# Substitutions in a minibinder against a Natronorubrum PD(D/E)XK protein

The target was a PD(D/E)XK endonuclease domain-containing protein from Natronorubrum, possibly one domain of it: MLDRTTCYENLEEPQKRGHATEAIIQSAFVLRDVPVLVPTYGTDAYDLVVEVGGQFHRLECKTAYRSGAGTVAFETVSNHHRRDDYGGCGYNGRAAYFAVYDPVNDNRYLIPVSEGTGERMELRFRETAADGTPTIDRAEEYLLDDRLEDLRRS

The starting design was a 91-residue minibinder: MLTVDEAVAALEAAEGEELFLQVEVESEAELERALARLERVARRLAREGKLERAIIFVRARDRTSPSGRLGKVVDADASATYVYPVGRRRR

Co-folded model of the target and the binder:
């Protein structure tokens, strides 16, 4: 019997949570007057395309999860090509950004893929009383509205 | 944003993996024609092994709605994956 529960995590399958995240992200961009384009088949390294600042940007949608008392995280390894796909590392056309939904804080982030190195990225949303304050990426630096503003100015 | 002619030139000069093209045309009436021309060039090059694939987005300068842009992912296969704007319906 699994003992983890949250409203968002109570969806039966990871695919259903992924679909919910994509819908939330798509809605977030539409509500902000950003044109959104979707591929007819799910074969690429990205989920959505948005048009901002006169450019088309490829996005990979991710769901964040609580990783600590004041942190959330998401996987930075692409889910479009499973690890078991032979030759999958040859997949071109990688997304330019992660579009992340954070159900813990009900936040949306836009994060350049180049800043999400490794296998997961952790974002701090609240200070904790831990010894020493490590240098870590802060969730507030990636809020969708702020990053969208930056893209529109470019 | 490239013109269609500039995008063709970029495709003809491509050597390798993948090319991401962002193209602007004057009107919405030109979208499908521009994509068809670019698709033919990209598919030929992919079949010759000079290009793995092309990701092509076209938008119209006179656009007034989401349907004023359209995308395709083109490789050596006979079919291409369209990338459609949200809210567009086939008619």
């Amino acid at each position: 019997m699994l003992d983890r529960t949250t409203c968002y995590e109570n969806l039966e399958e990871p695919q259903k949570r992924g679909h919910a995240t994509e819908a939330i992200i798509q809605s977030a961009f539409v509500l902000r007057d950003v044109p959104v384009l979707v591929p007819t088949y799910g074969t690429d390294a990205y989920d959505l395309v948005v048009e901002v600042g006169g450019q088309f940007h490829r996005l990979e949608c991710k769901t964040a999860y609580r990783s600590g008392a004041g942190t959330v995280a998401f996987e930075t390894v692409s889910n479009h090509h499973r690890r078991d796909d032979y030759g999958g590392c040859g997949y071109n056309g990688r997304a330019a950004y992660f579009a992340v939904y954070d159900p813990v804080n009900d936040n949306r982030y836009l994060i350049p893929v180049s800043e999400g190195t490794g296998e997961r990225m952790e974002l701090r949303f609240r200070e904790t009383a831990a010894d020493g304050t490590p240098t870590i990426d802060r969730a507030e630096e990636y809020l969708l509205d702020d990053r969208l503003e930056d893209l529109r100015r470019s | 944003m490239l013109t269609v002619d500039e995008a063709v030139a970029a495709l003809e000069a491509a050597e390798g993996e993948e090319l991401f093209l962002q193209v602007e045309v004057e009107s919405e009436a030109e979208l499908e024609r521009a994509l068809a021309r670019l698709e033919r060039v990209a598919r030929r090059l992919a079949r010759e092994g000079k290009l793995e694939r092309a990701i092509i987005f076209v938008r119209a300068r006179d656009r007034t709605s989401p349907s004023g842009r359209l995308g395709k992912v083109v490789d050596a296969d006979a079919s291409a994956t369209y990338v459609y704007p949200v809210g567009r319906r086939r008619r």

The site lay mostly on target strands and loops. The binder's fourth strand paired with the target backbone at Val38 and Thr40, while other binder side chains met a hydrophobic patch of target Leu37, Val49 and Phe56, flanked by Glu51 and Arg58.

All structures and binding effects here were computed, not measured. Each variant was made from, and compared with, the best design so far, called the working design.

## 1. Binder position 59

With asparagine in place of Arg59, predicted binding was far weaker. From the second strand, the arginine had formed a salt bridge with target Glu51, hydrogen-bonded to the Gly54 backbone and lain against Gly54 and Phe56. The variant could not be placed reliably, but asparagine probably lacked the necessary reach and charge.

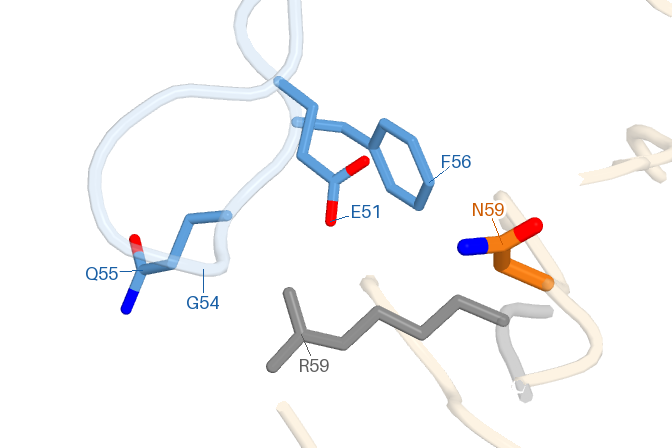
Asparagine in place of binder Arg59 near target Glu51, Gly54 and Phe56, with the old side chain gray, the new one orange and target residues blue. Only one of the repeated predictions is pictured each time, with dashes for its possible hydrogen bonds; some don't hold up in repeat predictions, and the text doesn't count them.

## 2. Binder position 20

Asparagine in place of Phe20 ranked lower. This first-strand ring had rested against target Arg58, a surface that a small polar amide would probably cover poorly. The variant's binding mode was uncertain.

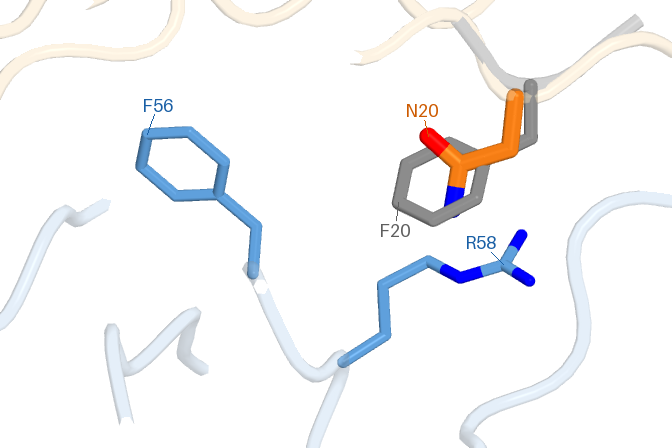
Asparagine in place of binder Phe20, overlaid on the earlier pose near target Phe56 and Arg58.

## 3. Binder position 81

Isoleucine in place of Thr81 scored below the working design. The threonine had touched target Tyr41 from the fourth strand. Isoleucine keeps the branched shape but adds bulk and loses the hydroxyl; without a dependable model of the complex, neither difference could be singled out.

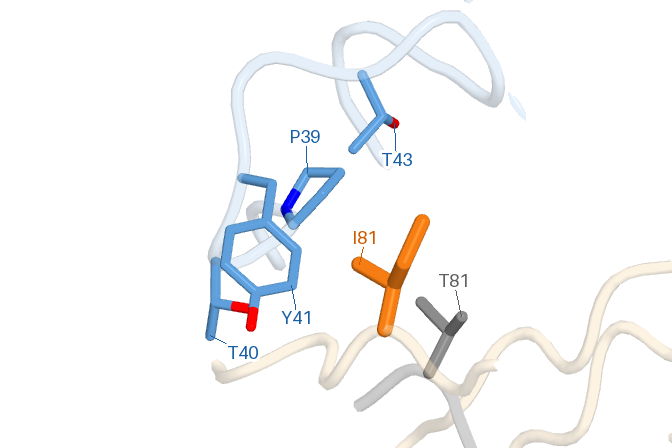
Isoleucine in place of binder Thr81 near target Thr40 and Tyr41.

## 4. Binder position 57

Glycine in place of Phe57 was predicted to destabilize the complex severely. The second-strand ring had covered target Leu37, Val49 and Phe56. No trustworthy pose emerged, but removing the side chain presumably left this patch bare, and glycine also tends to loosen strands.

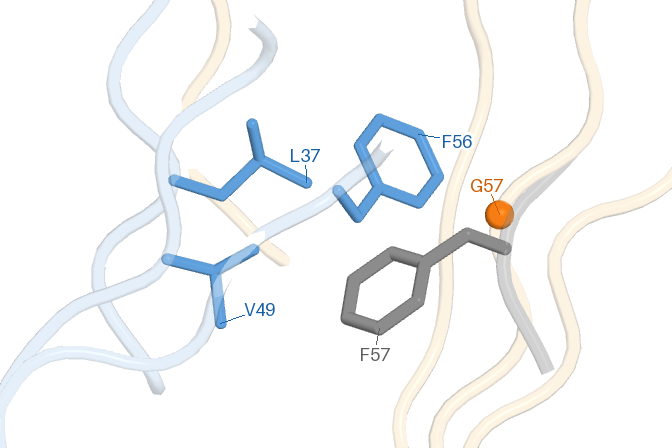
Glycine in place of binder Phe57 near target Leu37, Val49 and Phe56.

## 5. Binder position 69

Tyrosine in place of Arg69 ranked far lower. From the third strand, the arginine had paired with target Glu51 and leaned on Pro35 and Phe56. The variant's placement was unresolved; a neutral ring could offer packing but no salt bridge.

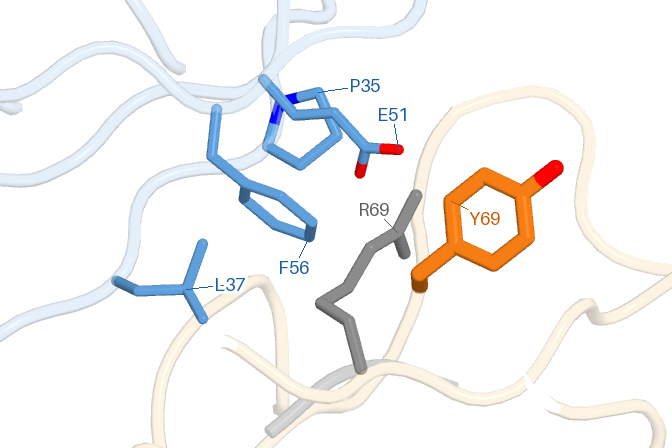
Tyrosine in place of binder Arg69, overlaid on the earlier pose near target Pro35, Glu51 and Phe56.

## 6. Binder position 69

Aspartate in place of Arg69 also scored far below the working design, again with no reliable pose. It would bring a short, negative side chain toward target Glu51. Both substitutions suggested a need for arginine's charge and length.

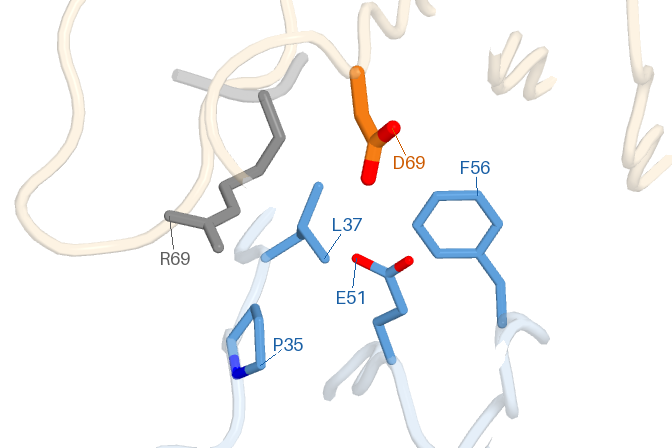
Aspartate in place of binder Arg69 near target Pro35, Glu51 and Phe56.

## 7. Binder position 53

Predicted binding was much weaker with glutamate in place of Arg53. This second-strand arginine had no persistent target contact, and the variant could not be positioned with confidence, so contacts did not explain the result. The charge reversal may have acted at longer range or on the binder's fold.

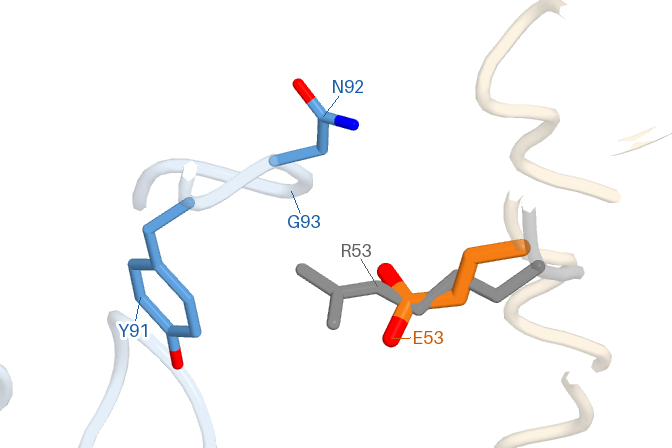
Glutamate in place of binder Arg53, overlaid on the earlier pose near target Tyr91, Asn92 and Gly93.

## 8. Binder position 57

Lysine in place of Phe57 ranked far lower and gave no settled binding mode. It would exchange the ring on target Leu37, Val49 and Phe56 for a flexible chain whose charge is costly to bury. Like glycine, it pointed to a need for hydrophobic bulk.

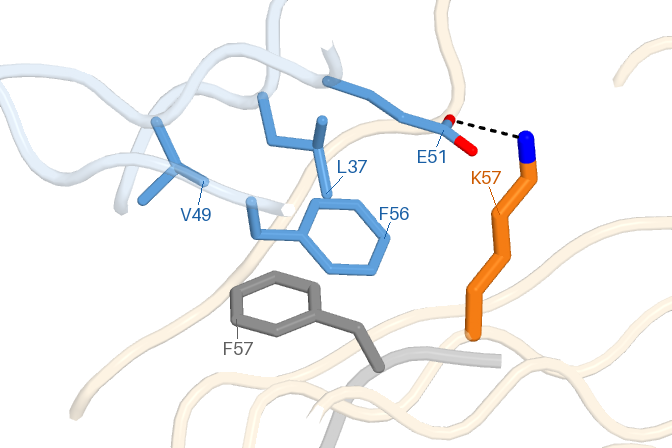
Lysine in place of binder Phe57 near target Leu37, Val49 and Phe56.

## 9. Binder position 59

Tyrosine in place of Arg59 was predicted to destabilize the complex greatly, and its pose was uncertain. Tyrosine is large but, like asparagine, cannot form arginine's salt bridge with target Glu51. Size alone appeared insufficient.

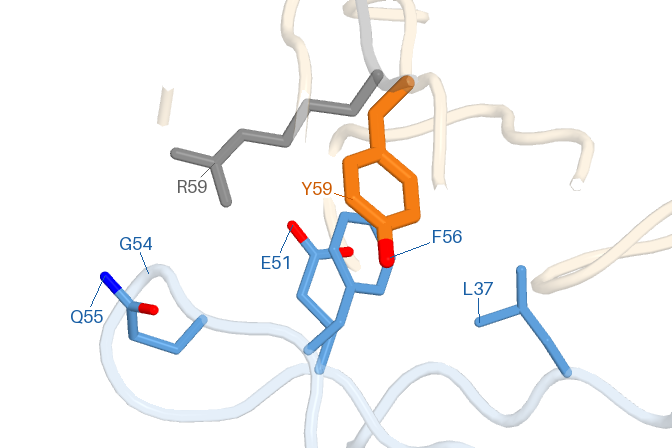
Tyrosine in place of binder Arg59, overlaid on the earlier pose near target Glu51, Gly54 and Phe56.

## 10. Binder position 22

With serine in place of Gln22, predicted binding was weaker. The first-strand glutamine had hydrogen-bonded to target Gln55 and the Phe56 backbone while also packing against Phe56. Serine was probably too short to do the same, though no reliable pose confirmed this. The starting sequence remained the working design.

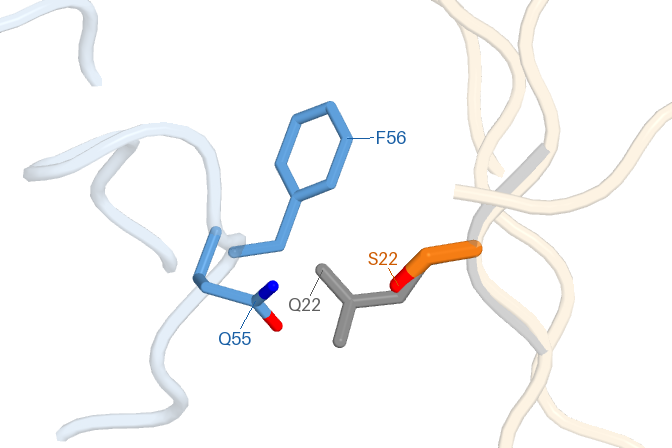
Serine in place of binder Gln22, overlaid on the earlier pose near target Gln55 and Phe56.

## 11. Binder position 52

Arginine in place of Glu52 ranked higher and was carried forward. Neither residue held a lasting target contact from this loop. Elsewhere, binder Phe20 gained packing against target Phe56, and binder Thr81 against target Thr40. The benefit seemed indirect, perhaps arising from altered overall charge or a small adjustment in seating.

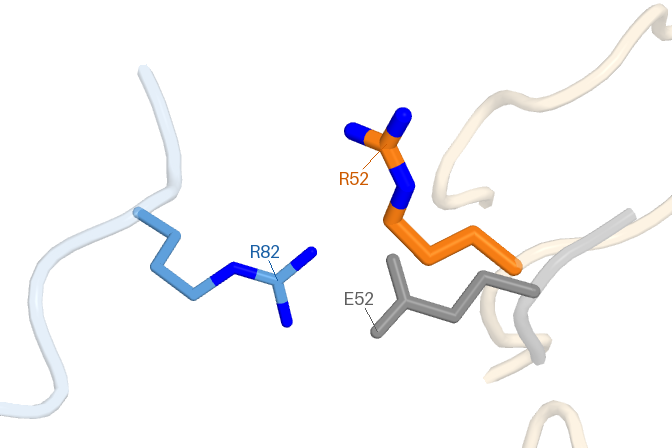
Arginine in place of binder Glu52 near target Arg82, with the old binder overlaid on the new pose.

## 12. Binder position 83

Phenylalanine in place of Val83 was predicted to stabilize the complex and joined the working design. From the fourth strand, valine had touched target Leu37, Val38 and Pro39. The ring kept these contacts and reached Val49, probably filling the hydrophobic patch more completely. Binder Thr81 lost its contact with target Thr40.

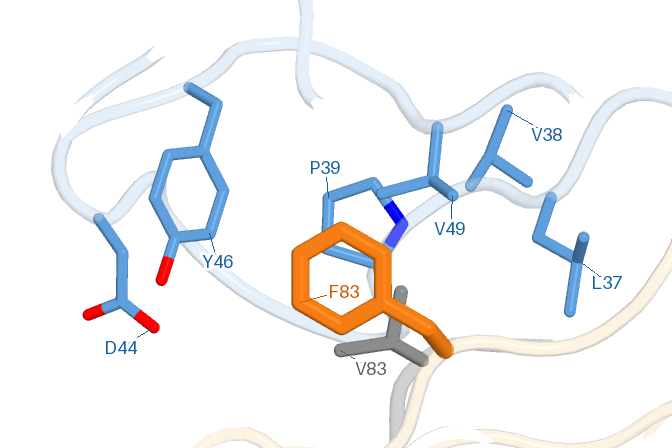
Phenylalanine in place of binder Val83 near target Leu37, Val38, Pro39 and Val49.

## 13. Binder position 63

Isoleucine in place of Arg63 scored below the working design. The loop arginine had formed a salt bridge with target Glu51, whereas isoleucine made no consistent contact. Binder Arg69 also came away from target Pro35.

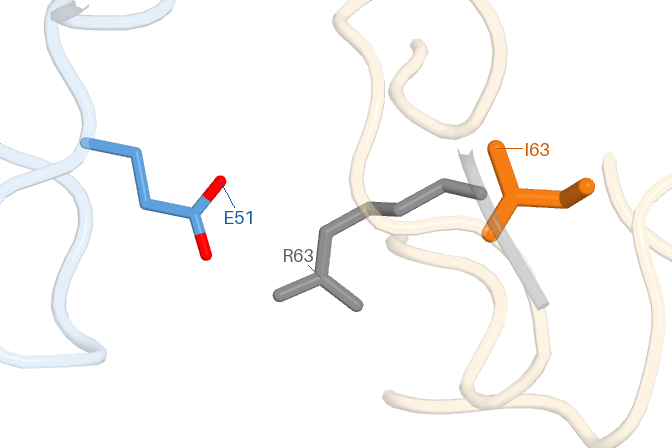
Isoleucine in place of binder Arg63 near target Glu51.

## 14. Binder position 63

Tyrosine in place of Arg63 likewise ranked lower. It gave up the salt bridge with target Glu51 and found no other partner. Both neutral replacements suggested that positive charge helped here, so arginine stayed.

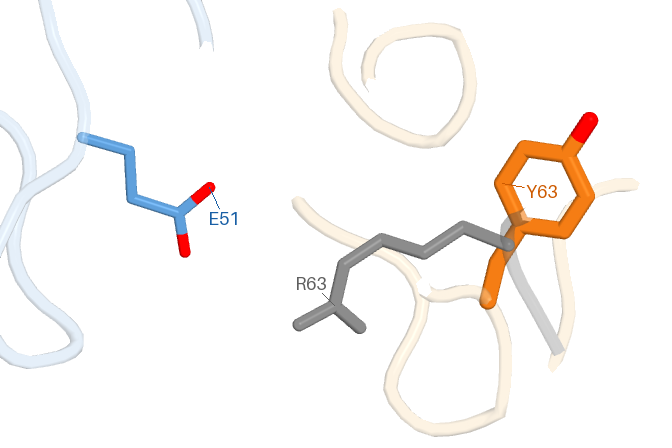
Tyrosine in place of binder Arg63 near target Glu51.

## 15. Binder position 55

With aspartate in place of Ile55, predicted binding was far stronger, and the substitution was kept. The second-strand isoleucine had only packed against target Tyr46. Aspartate retained that contact, added a hydrogen bond to Tyr46 and formed a salt bridge with target Arg58, apparently satisfying polar groups that a hydrocarbon could not. The gain came even though binder Arg63 lost its bridge to target Glu51 and binder Arg69 left target Pro35.

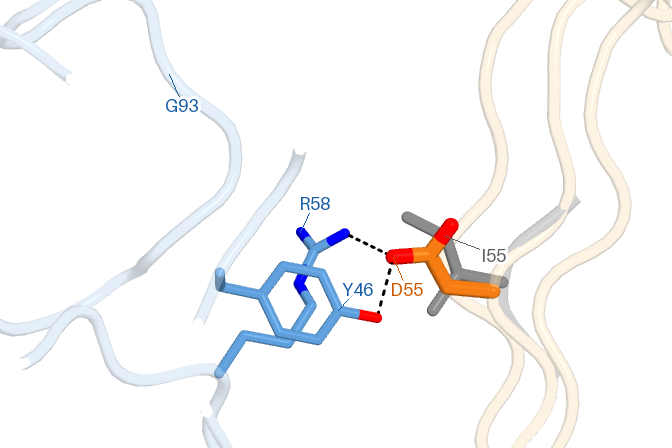
Aspartate in place of binder Ile55 near target Tyr46 and Arg58.

## 16. Binder position 55

Tyrosine in place of Asp55 scored far below the working design. The interactions with target Tyr46 and Arg58 disappeared, the ring settled against target Asp44, and the binder shifted. Salt bridges that the working design had by then acquired, from binder Glu18 to target Arg94 and binder Arg53 to target Asp44, also broke, although Arg53 moved away from the like-charged Arg94. The compact carboxylate seemed to anchor this region, and it was retained.

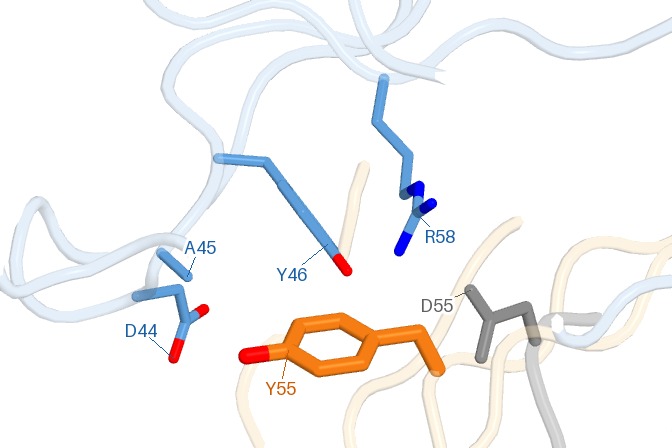
Tyrosine in place of binder Asp55 near target Asp44, Tyr46 and Arg58.

## 17. Binder position 1

Proline in place of Met1 ranked about level with the working design and was not adopted. The terminal methionine had touched target Phe56, while proline made no regular contact. Binder Asp75 also ceased to sit near the like-charged target Asp44. Either both changes were minor or they offset each other.

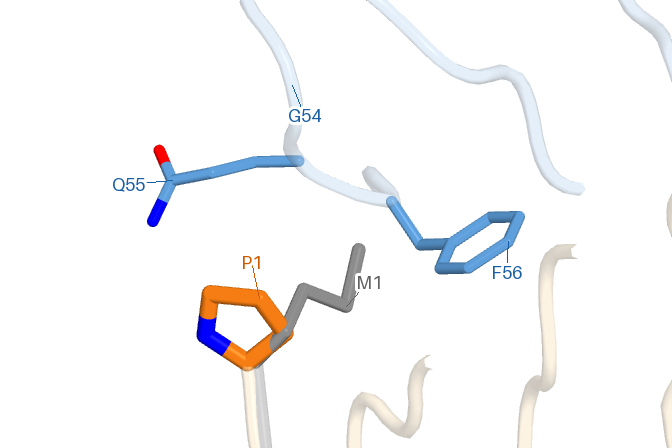
Proline in place of binder Met1 near target Gln55 and Phe56.

## 18. Binder position 20

Methionine in place of Phe20 left predicted binding essentially unchanged and was not kept. It packed against target Phe56 and Arg58, as the ring had. Binder Pro85 gained a contact with target Leu37 while binder Phe57 lost one. Set beside the earlier asparagine variant, this suggested that a sizable nonpolar side chain mattered more than aromaticity.

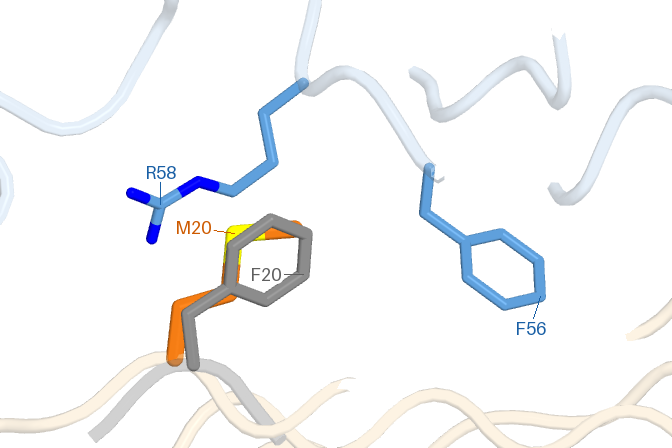
Methionine in place of binder Phe20 near target Phe56 and Arg58.

## The final design

The best design carried arginine in place of Glu52, aspartate in place of Ile55 and phenylalanine in place of Val83. It ranked far above the start, with a confidently modelled interface.

Its sequence was: MLTVDEAVAALEAAEGEELFLQVEVESEAELERALARLERVARRLAREGKLRRADIFVRARDRTSPSGRLGKVVDADASATYFYPVGRRRR

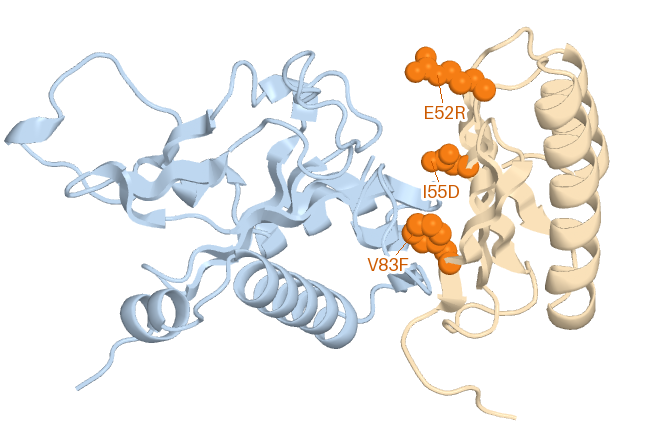
The final complex, with the target pale blue, the binder pale orange and side chains that differ from the start as orange spheres.

## What the predictions favored against this target

The predictions favored a hydrophobic center, with binder Phe57 and Phe83 covering the patch around target Leu37 and Val49, and phenylalanine or methionine at binder position 20 against target Phe56 and Arg58. Alongside it, the backbones of binder Tyr82, Tyr84 and Val86 paired with target Thr40, Val38 and Val36.

Around this center they favored matched polar groups: binder Asp55 for target Tyr46 and Arg58, binder Arg59 and Arg69 for target Glu51, and binder Gln22 reaching the target Phe56 backbone. Arginine was also preferred at binder positions 52, 53 and 63, though less clearly explained. Arg53 came to pair with target Asp44, but Arg63 lost its salt bridge and Arg52 ended near the like-charged target Arg83.

The substitutions to avoid, by these predictions, were those that removed hydrophobic bulk at binder positions 20 or 57, took positive charge away from target Glu51, shortened Gln22, made position 53 acidic, or put a bulky neutral side chain at 55. Isoleucine at 81 was also disfavored.